The target is a DNA-binding helix-turn-helix protein from Bacteroidota.

Target sequence: MEIFAIFVPEIKRVMREKKLLERLYKLRTERQIPSQELARILGVEPPMYSRMERGSRNIKVEHLKKIAEFYHVDCDELHALWVADKLSEFAQGLPQEVFEQAISILNRERDKDNGEGQ

Starting minibinder sequence: SPYLALLARAASKLVIPALRKSKSLAKSIVRRFLKSFEDDDDDDDAKEAIEAFIASSKEAKALLEIVLKENQ

Predicted complex (target, then binder):
Amino acid sequence: MEIFAIFVPEIKRVMREKKLLERLYKLRTERQIPSQELARILGVEPPMYSRMERGSRNIKVEHLKKIAEFYHVDCDELHALWVADKLSEFAQGLPQEVFEQAISILNRERDKDNGEGQ
Amino acid sequence: SPYLALLARAASKLVIPALRKSKSLAKSIVRRFLKSFEDDDDDDDAKEAIEAFIASSKEAKALLEIVLKENQ
Repeated sequence: MEIFAIFVPEIKRVMREKKLLERLYKLRTERQIPSQELARILGVEPPMYSRMERGSRNIKVEHLKKIAEFYHVDCDELHALWVADKLSEFAQGLPQEVFEQAISILNRERDKDNGEGQ
Repeated sequence: SPYLALLARAASKLVIPALRKSKSLAKSIVRRFLKSFEDDDDDDDAKEAIEAFIASSKEAKALLEIVLKENQ
């Protein structure tokens, strides 16, 4: 009992932490599409898309365009989820104050790129 | 890809304040960044991302070189 309880929450937690994978899962299952169809659209081996959707294989950024076109959804939405998930993963264990410092650095650079620091 | 460059620059900027806390934590950021491209058959994405990462910060570049040496 205790061992199974530990494993089940951990699996659900991994799915919820990956907003992109959750979005892709819902898009596919709501339309009752088998994972083999997505593999065909992406030009990958039949089991590869299932691995990507479960998080056991990385999703390439160029695949997101094809997926968005297939589902007729906003490509920028899928890319934003991809970036956000990766940054959250990279920042794991980083104290909130340190993460806020990093955001401040990025904002300062964005302001400079907008021509103010030429 | 603008999204690859954005991710690489952001990861590089996470390294700077992370180094003030812990070299081990900053190394973890670099390892997680590299792992995002580990399975790519298309090395162009990994190369683009690494070049953008290195170009963004001297501190990030130096730490990347250390991590790559440790992974040899």

Nothing here was tested at the bench: all structures and effects on binding are model predictions.

## Candidate 1: P17V + D43S

The starting binder is the first template, the design each candidate is built on and compared with. Its P17, in helix 1, packs against target V98, Q101 and A102, while D43 in helix 3 makes no stable contact.

P17V + D43S is likely an improvement and becomes the template. V17 keeps V98 and A102, binder K13 now reaches A102 too, and S43 stays off the target. Valine restores a backbone hydrogen-bond donor that proline lacks, which may steady the helix, though either change could be responsible.

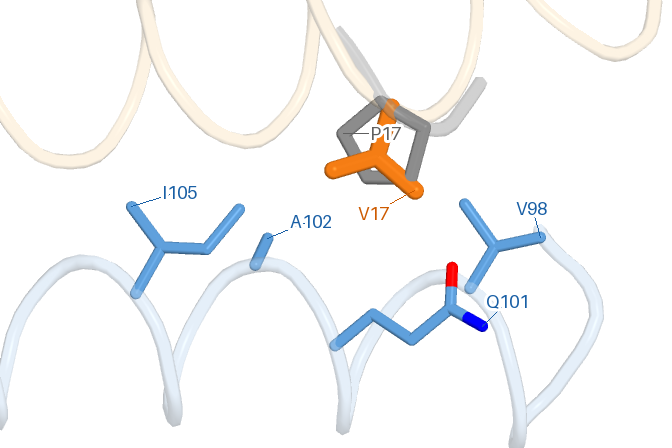
P17V near target V98, Q101, A102 and I105, with the old side chain gray, the new one orange and target residues blue. Here and below, any dashes link polar atoms that lie close in one sampled model; the discussion ignores those that don't recur across predictions.

## Candidate 2: A46D + A62E

Neither A46 in helix 3 nor A62 in helix 4 has a lasting target contact.

In simulations of the complex, this variant is predicted to bind about as favorably as the template, which stays. Both new carboxylates also remain clear of the target, probably explaining the indifference.

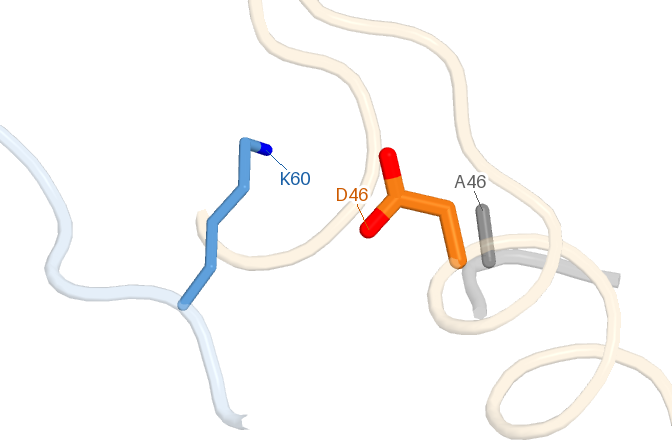
A46D, shown with target K60.

## Candidate 3: L7F + D41E

L7 in helix 1 nestles among target W82, K86, L87 and F90. D41, in a loop, forms a salt bridge with target K60.

Given L7F + D41E, the binder is predicted to bind worse. F7 adds target V83, but binder L6 loses that residue, binder Y3 loses its hydrogen bond to target D76, and E41 lets go of K60. The ring may displace helix 1, or the lost salt bridge may be the cost.

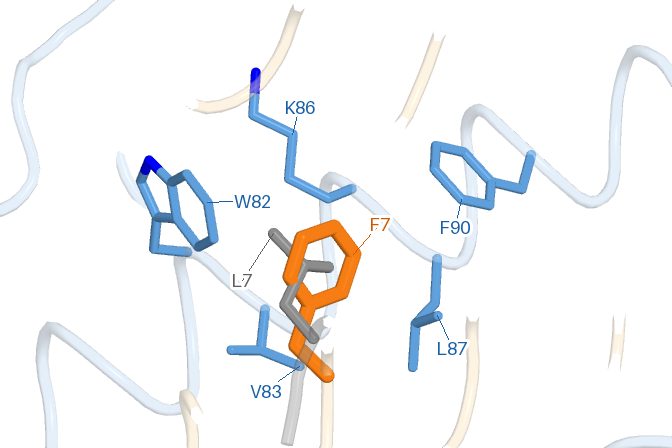
L7F among target W82, V83, K86, L87 and F90.

## Candidate 4: R9Q + A10F

In helix 1, R9 forms salt bridges with target E109 and D113, and A10 rests against target L87.

This pair is predicted to weaken affinity greatly. Q9 only grazes target L106. F10 reaches L87, F99, A102, I103 and L106, while binder L6 loses target V83. More contact need not mean a better fit: the ring may wedge the helices apart.

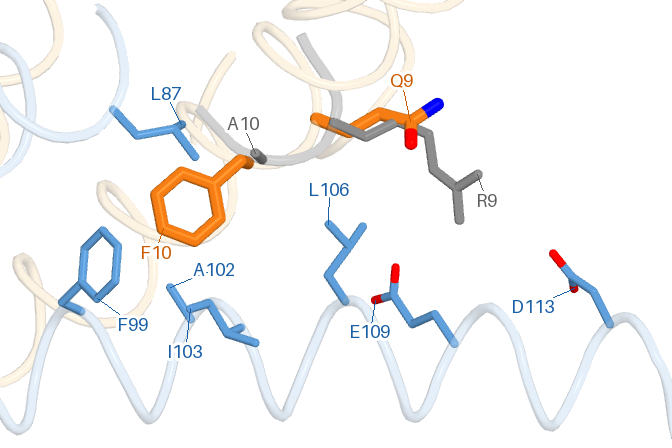
A10F and R9Q with target L87, F99, A102, I103, L106, E109 and D113.

## Candidate 5: R32Q + D41Q

R32 in helix 2 lies against target F90 and Q92 and hydrogen-bonds to their backbone. D41 pairs with target K60.

As a result of these changes, predicted affinity is lost. Q32 retains only the packing on F90, and Q41 leaves the target. Glutamine seems to replace neither arginine's reach nor aspartate's charge.

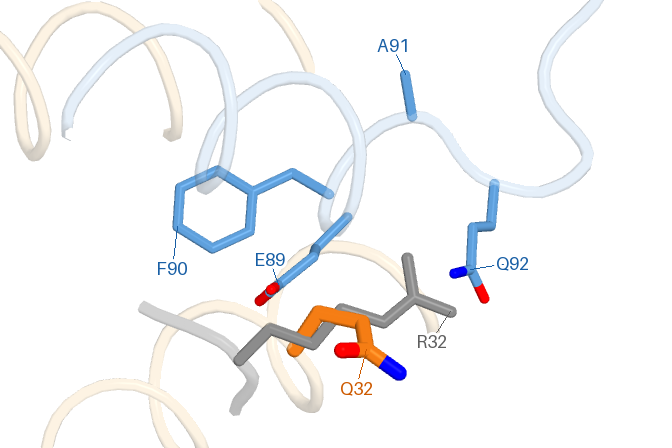
R32Q beside target E89, F90, A91 and Q92.

## Candidate 6: R9Y + R32E

Here the changes fall on R9, partner of target E109 and D113, and R32, which grips the backbone of target F90 and Q92.

For predicted binding, R9Y + R32E is strongly detrimental. Y9 packs on target L106 and hydrogen-bonds to E109. E32 still touches F90 but loses the backbone bonds and sits near target E89, so charge repulsion plausibly compounds the loss.

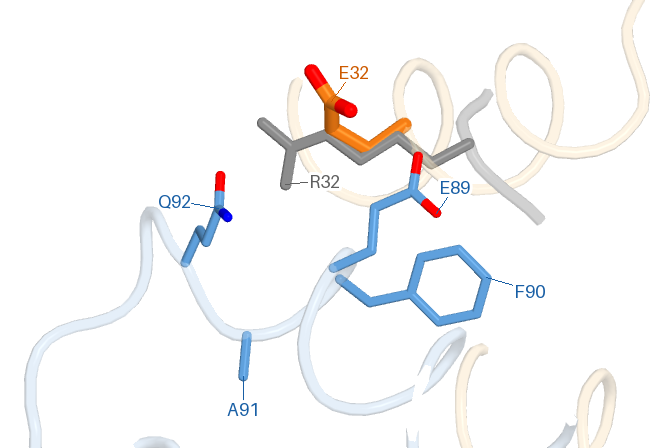
R32E beside target E89, F90, A91 and Q92.

## Candidate 7: Y3H + D42R

Y3, early in helix 1, hydrogen-bonds to target D76 and packs against it and H79. Loop residue D42 sits near the like-charged target E62.

Y3H + D42R is likely a setback. H3 touches target V61 and hydrogen-bonds to H79, but seems too short for D76. R42 forms a salt bridge with E62 yet approaches target K60, perhaps trading one repulsion for another.

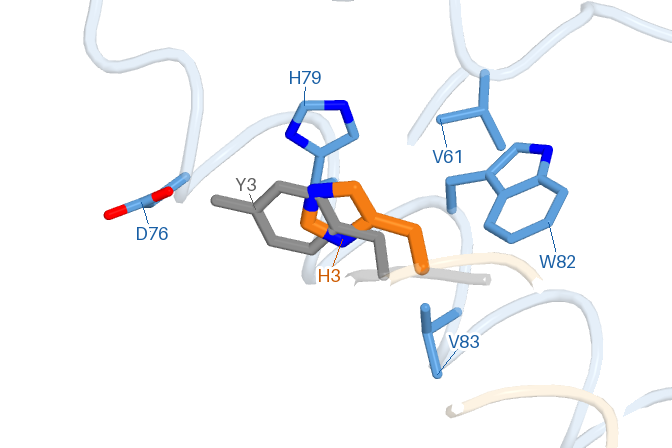
Y3H with target V61, D76, H79, W82 and V83.

## Candidate 8: A11I + L68K

A11 in helix 1 touches target F90, whereas L68 in helix 4 has no stable target contact.

In simulations, this variant is predicted to bind far less favorably than the template. I11 still meets F90, but binder L6 and A10 lose target V83 and L87, suggesting that the branched side chain lifts helix 1. K68 stays off the target, though it could disturb the binder's own fold.

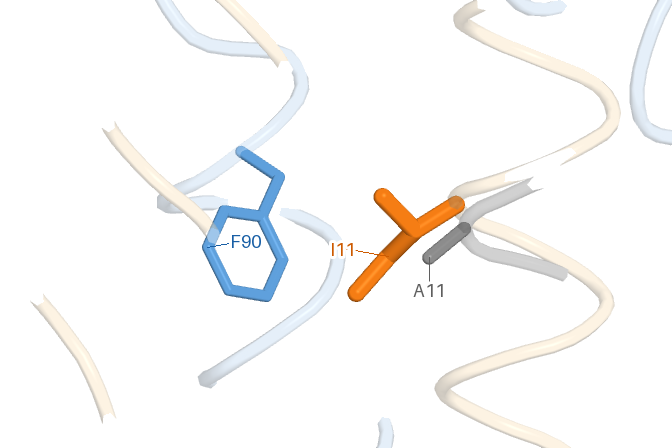
A11I against target F90.

## Candidate 9: L7W + K35R

L7 occupies the patch formed by target W82, K86, L87 and F90. K35 in helix 2 hydrogen-bonds through its backbone to target N58.

With L7W + K35R, the binder is expected to bind much worse. The complex cannot be modelled reliably, so no contacts can explain this. Tryptophan may simply be too large for the leucine's site.

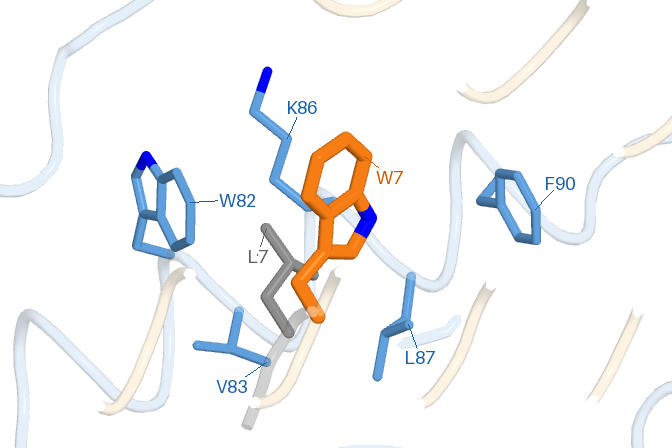
L7W with target W82, V83, K86, L87 and F90.

## Candidate 10: L4V + K21V

Both positions lie in helix 1, where L4 touches target V61 and K21 leans on target V98.

These changes leave predicted affinity about as is, and the template is retained. V4 only brushes V61, while V21 maintains the V98 contact. These peripheral sites appear to tolerate a shorter hydrophobic side chain.

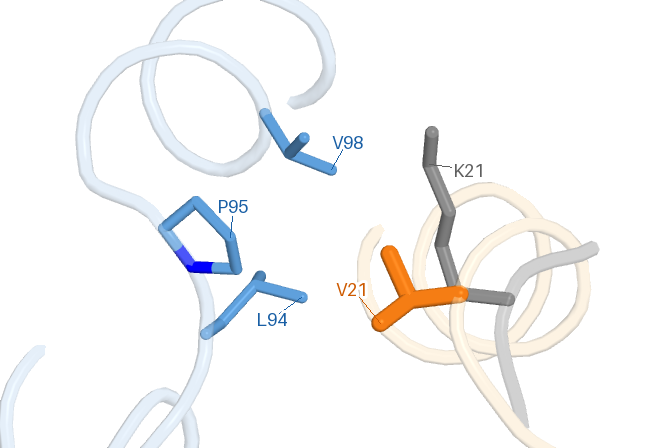
K21V near target L94, P95 and V98.

## Candidate 11: S36Y + D40Q

S36 in helix 2 sits against target K86, and loop residue D40 skims target K60.

With this pair, some predicted affinity is lost. Y36 contacts both K86 and F90, Q40 drifts off the target, and binder K13 shifts from target A102 and I105 toward L106 and E109. The tyrosine may alter how the binder sits, or the negative charge near K60 may be missed.

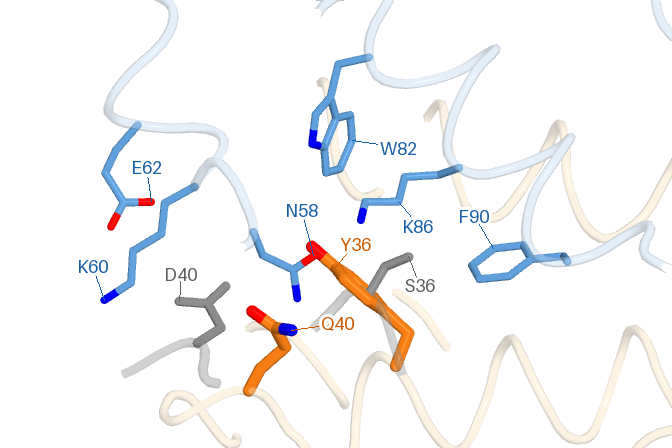
S36Y and D40Q with target N58, K60, E62, W82, K86 and F90.

## Candidate 12: A11G + F33M

A11 and F33 meet target F90 from helices 1 and 2, respectively.

In the model, A11G + F33M is detrimental to binding. M33 stays on F90, but G11 leaves it and only grazes target L87. Binder L4 and L6 also lose target V61 and V83. Glycine may loosen the helix, and methionine lacks a ring to pack against F90.

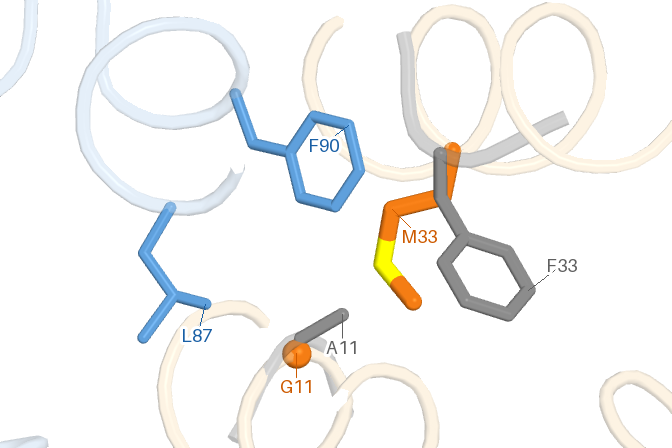
A11G and F33M with target L87 and F90.

## Candidate 13: V17F + D40S

V17 packs against target V98 and A102, and D40 lightly touches target K60.

V17F + D40S is likely a step backward. F17 keeps V98 but exchanges A102 for Q101, and binder K13 and K21 lose A102 and V98. The ring may be too bulky to lie close here, although S40 also gives up K60.

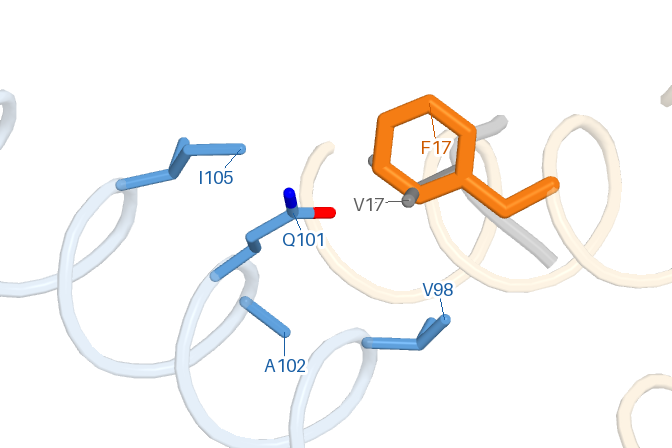
V17F near target V98, Q101, A102 and I105.

## Candidate 14: R9L + A11L

R9 pairs with target E109 and D113, and A11 abuts target F90.

In simulations of the complex, this variant is predicted to bind less favorably than the template. L9 trades the salt bridges for packing on target L106, and L11 remains on F90. With isoleucine, glycine and leucine all appearing in poorer candidates, position 11 may be sized for alanine.

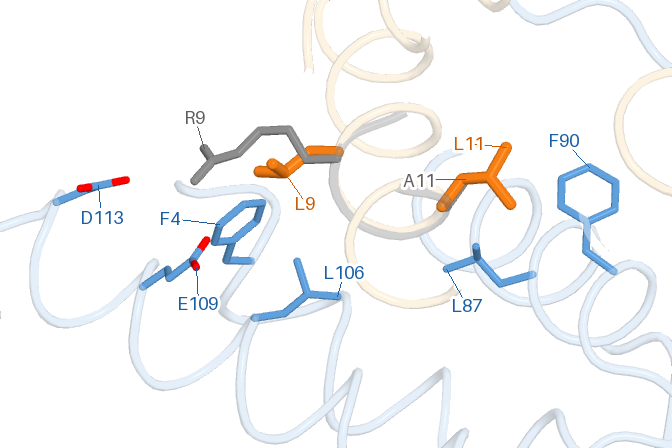
R9L and A11L with target F4, L87, F90, L106, E109 and D113.

## Candidate 15: R32A + F33L

These helix 2 neighbors both pack on target F90, and R32 also bonds to the backbone of F90 and Q92.

Given both changes, the binder is expected to bind worse. A32 and L33 still touch F90, but the hydrogen bonds vanish, as they do with glutamine or glutamate at position 32. That shared loss is a plausible cause, and the missing ring may add to it.

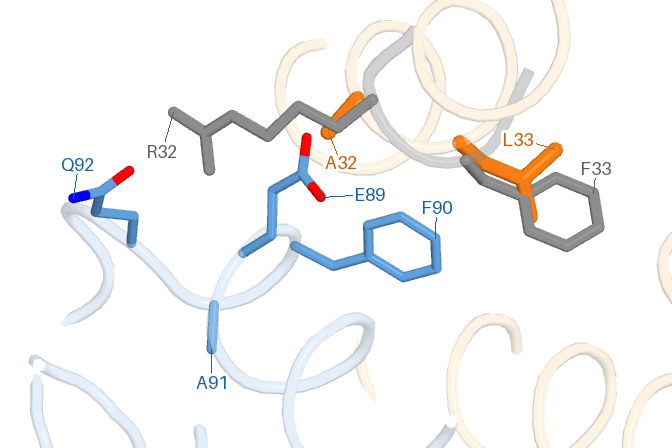
R32A and F33L beside target E89, F90, A91 and Q92.

## Candidate 16: Y3E + L7F

Y3 engages target D76 and H79, and a turn further along, L7 contacts target W82, K86, L87 and F90.

This combination is predicted to weaken affinity sharply. No trustworthy complex emerges, so any explanation is tentative: glutamate could repel D76 while phenylalanine crowds the hydrophobic patch.

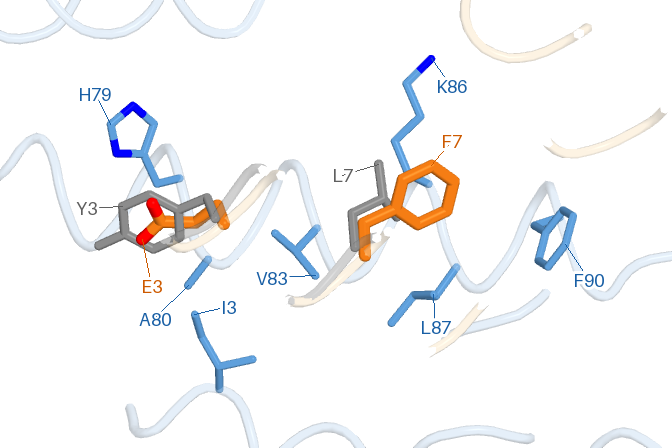
Y3E and L7F with target I3, H79, A80, V83, K86, L87 and F90.

## Candidate 17: A10F + F33Y

A10 lies against target L87, and F33 against target F90.

As a result of A10F + F33Y, predicted affinity falls. Y33 preserves the F90 contact. F10 again spreads across target L87, F99, A102, I103 and L106, while binder L4 and L6 lose target V61 and V83. The recurring loss at L6 suggests that the ring pushes the start of helix 1 away.

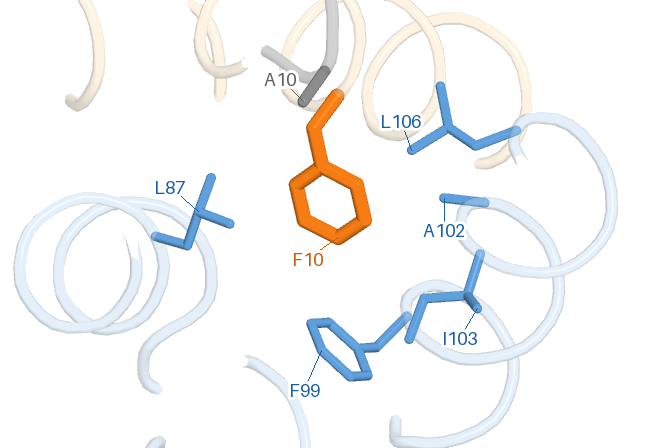
A10F among target L87, F99, A102, I103 and L106.

## Candidate 18: R9E + D42N

R9 forms salt bridges with target E109 and D113, while D42 lies near target E62, another acid.

For predicted binding, R9E + D42N is beneficial, and it becomes the template. E9 finds a different partner, target R110. N42 removes the like-charge pairing and brushes target N58, I59 and K60. Nearby, binder D39 gains a hydrogen bond to the N58 backbone, and binder F37 packs on target W82. A new salt bridge and less repulsion could both help, but their shares cannot be separated.

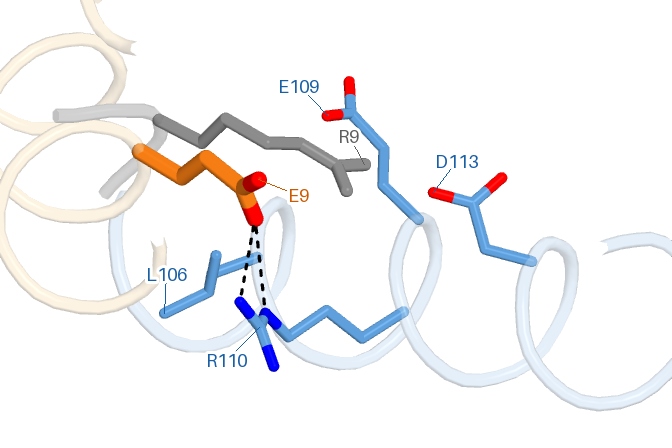
R9E with target L106, E109, R110 and D113.

## What this target wants from a binder

The best design, predicted to bind better than the starting one, carries P17V + D43S + R9E + D42N.

Final sequence: SPYLALLAEAASKLVIVALRKSKSLAKSIVRRFLKSFEDDDNSDDAKEAIEAFIASSKEAKALLEIVLKENQ

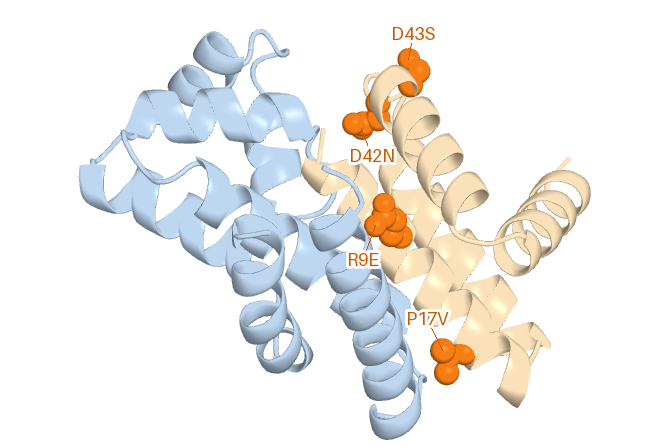
The whole final complex, with the target pale blue, the binder pale orange and side chains that differ from the start as orange spheres.

The predictions favor a close hydrophobic fit along the target surface running from W82 through L87 and F90 to V98 and A102. On binder helix 1, that means leucine at 7, alanine at 10 and 11, and a compact valine at 17, supported by L6 and L14. From helix 2, I29 and an aromatic F33 help enclose target F90.

Around this core, they favor polar side chains with the right reach: binder Y3 for target D76, K13 for E109, and R32 for the backbone of F90 and Q92. Glutamate at 9 can pair with target R110. In the binder's loop, the preferred arrangement keeps D39 near target R57 and D41 near K60, with a neutral asparagine at 42. Positions 4, 21, 46 and 62 appear more forgiving.

The predictions argue against larger rings at binder positions 7, 10, 17 and 36, glycine or added bulk at 11, the loss of R32, and acids placed beside the target's own. Because every change was tried with a partner, these preferences are inferences, firmest where several candidates agree.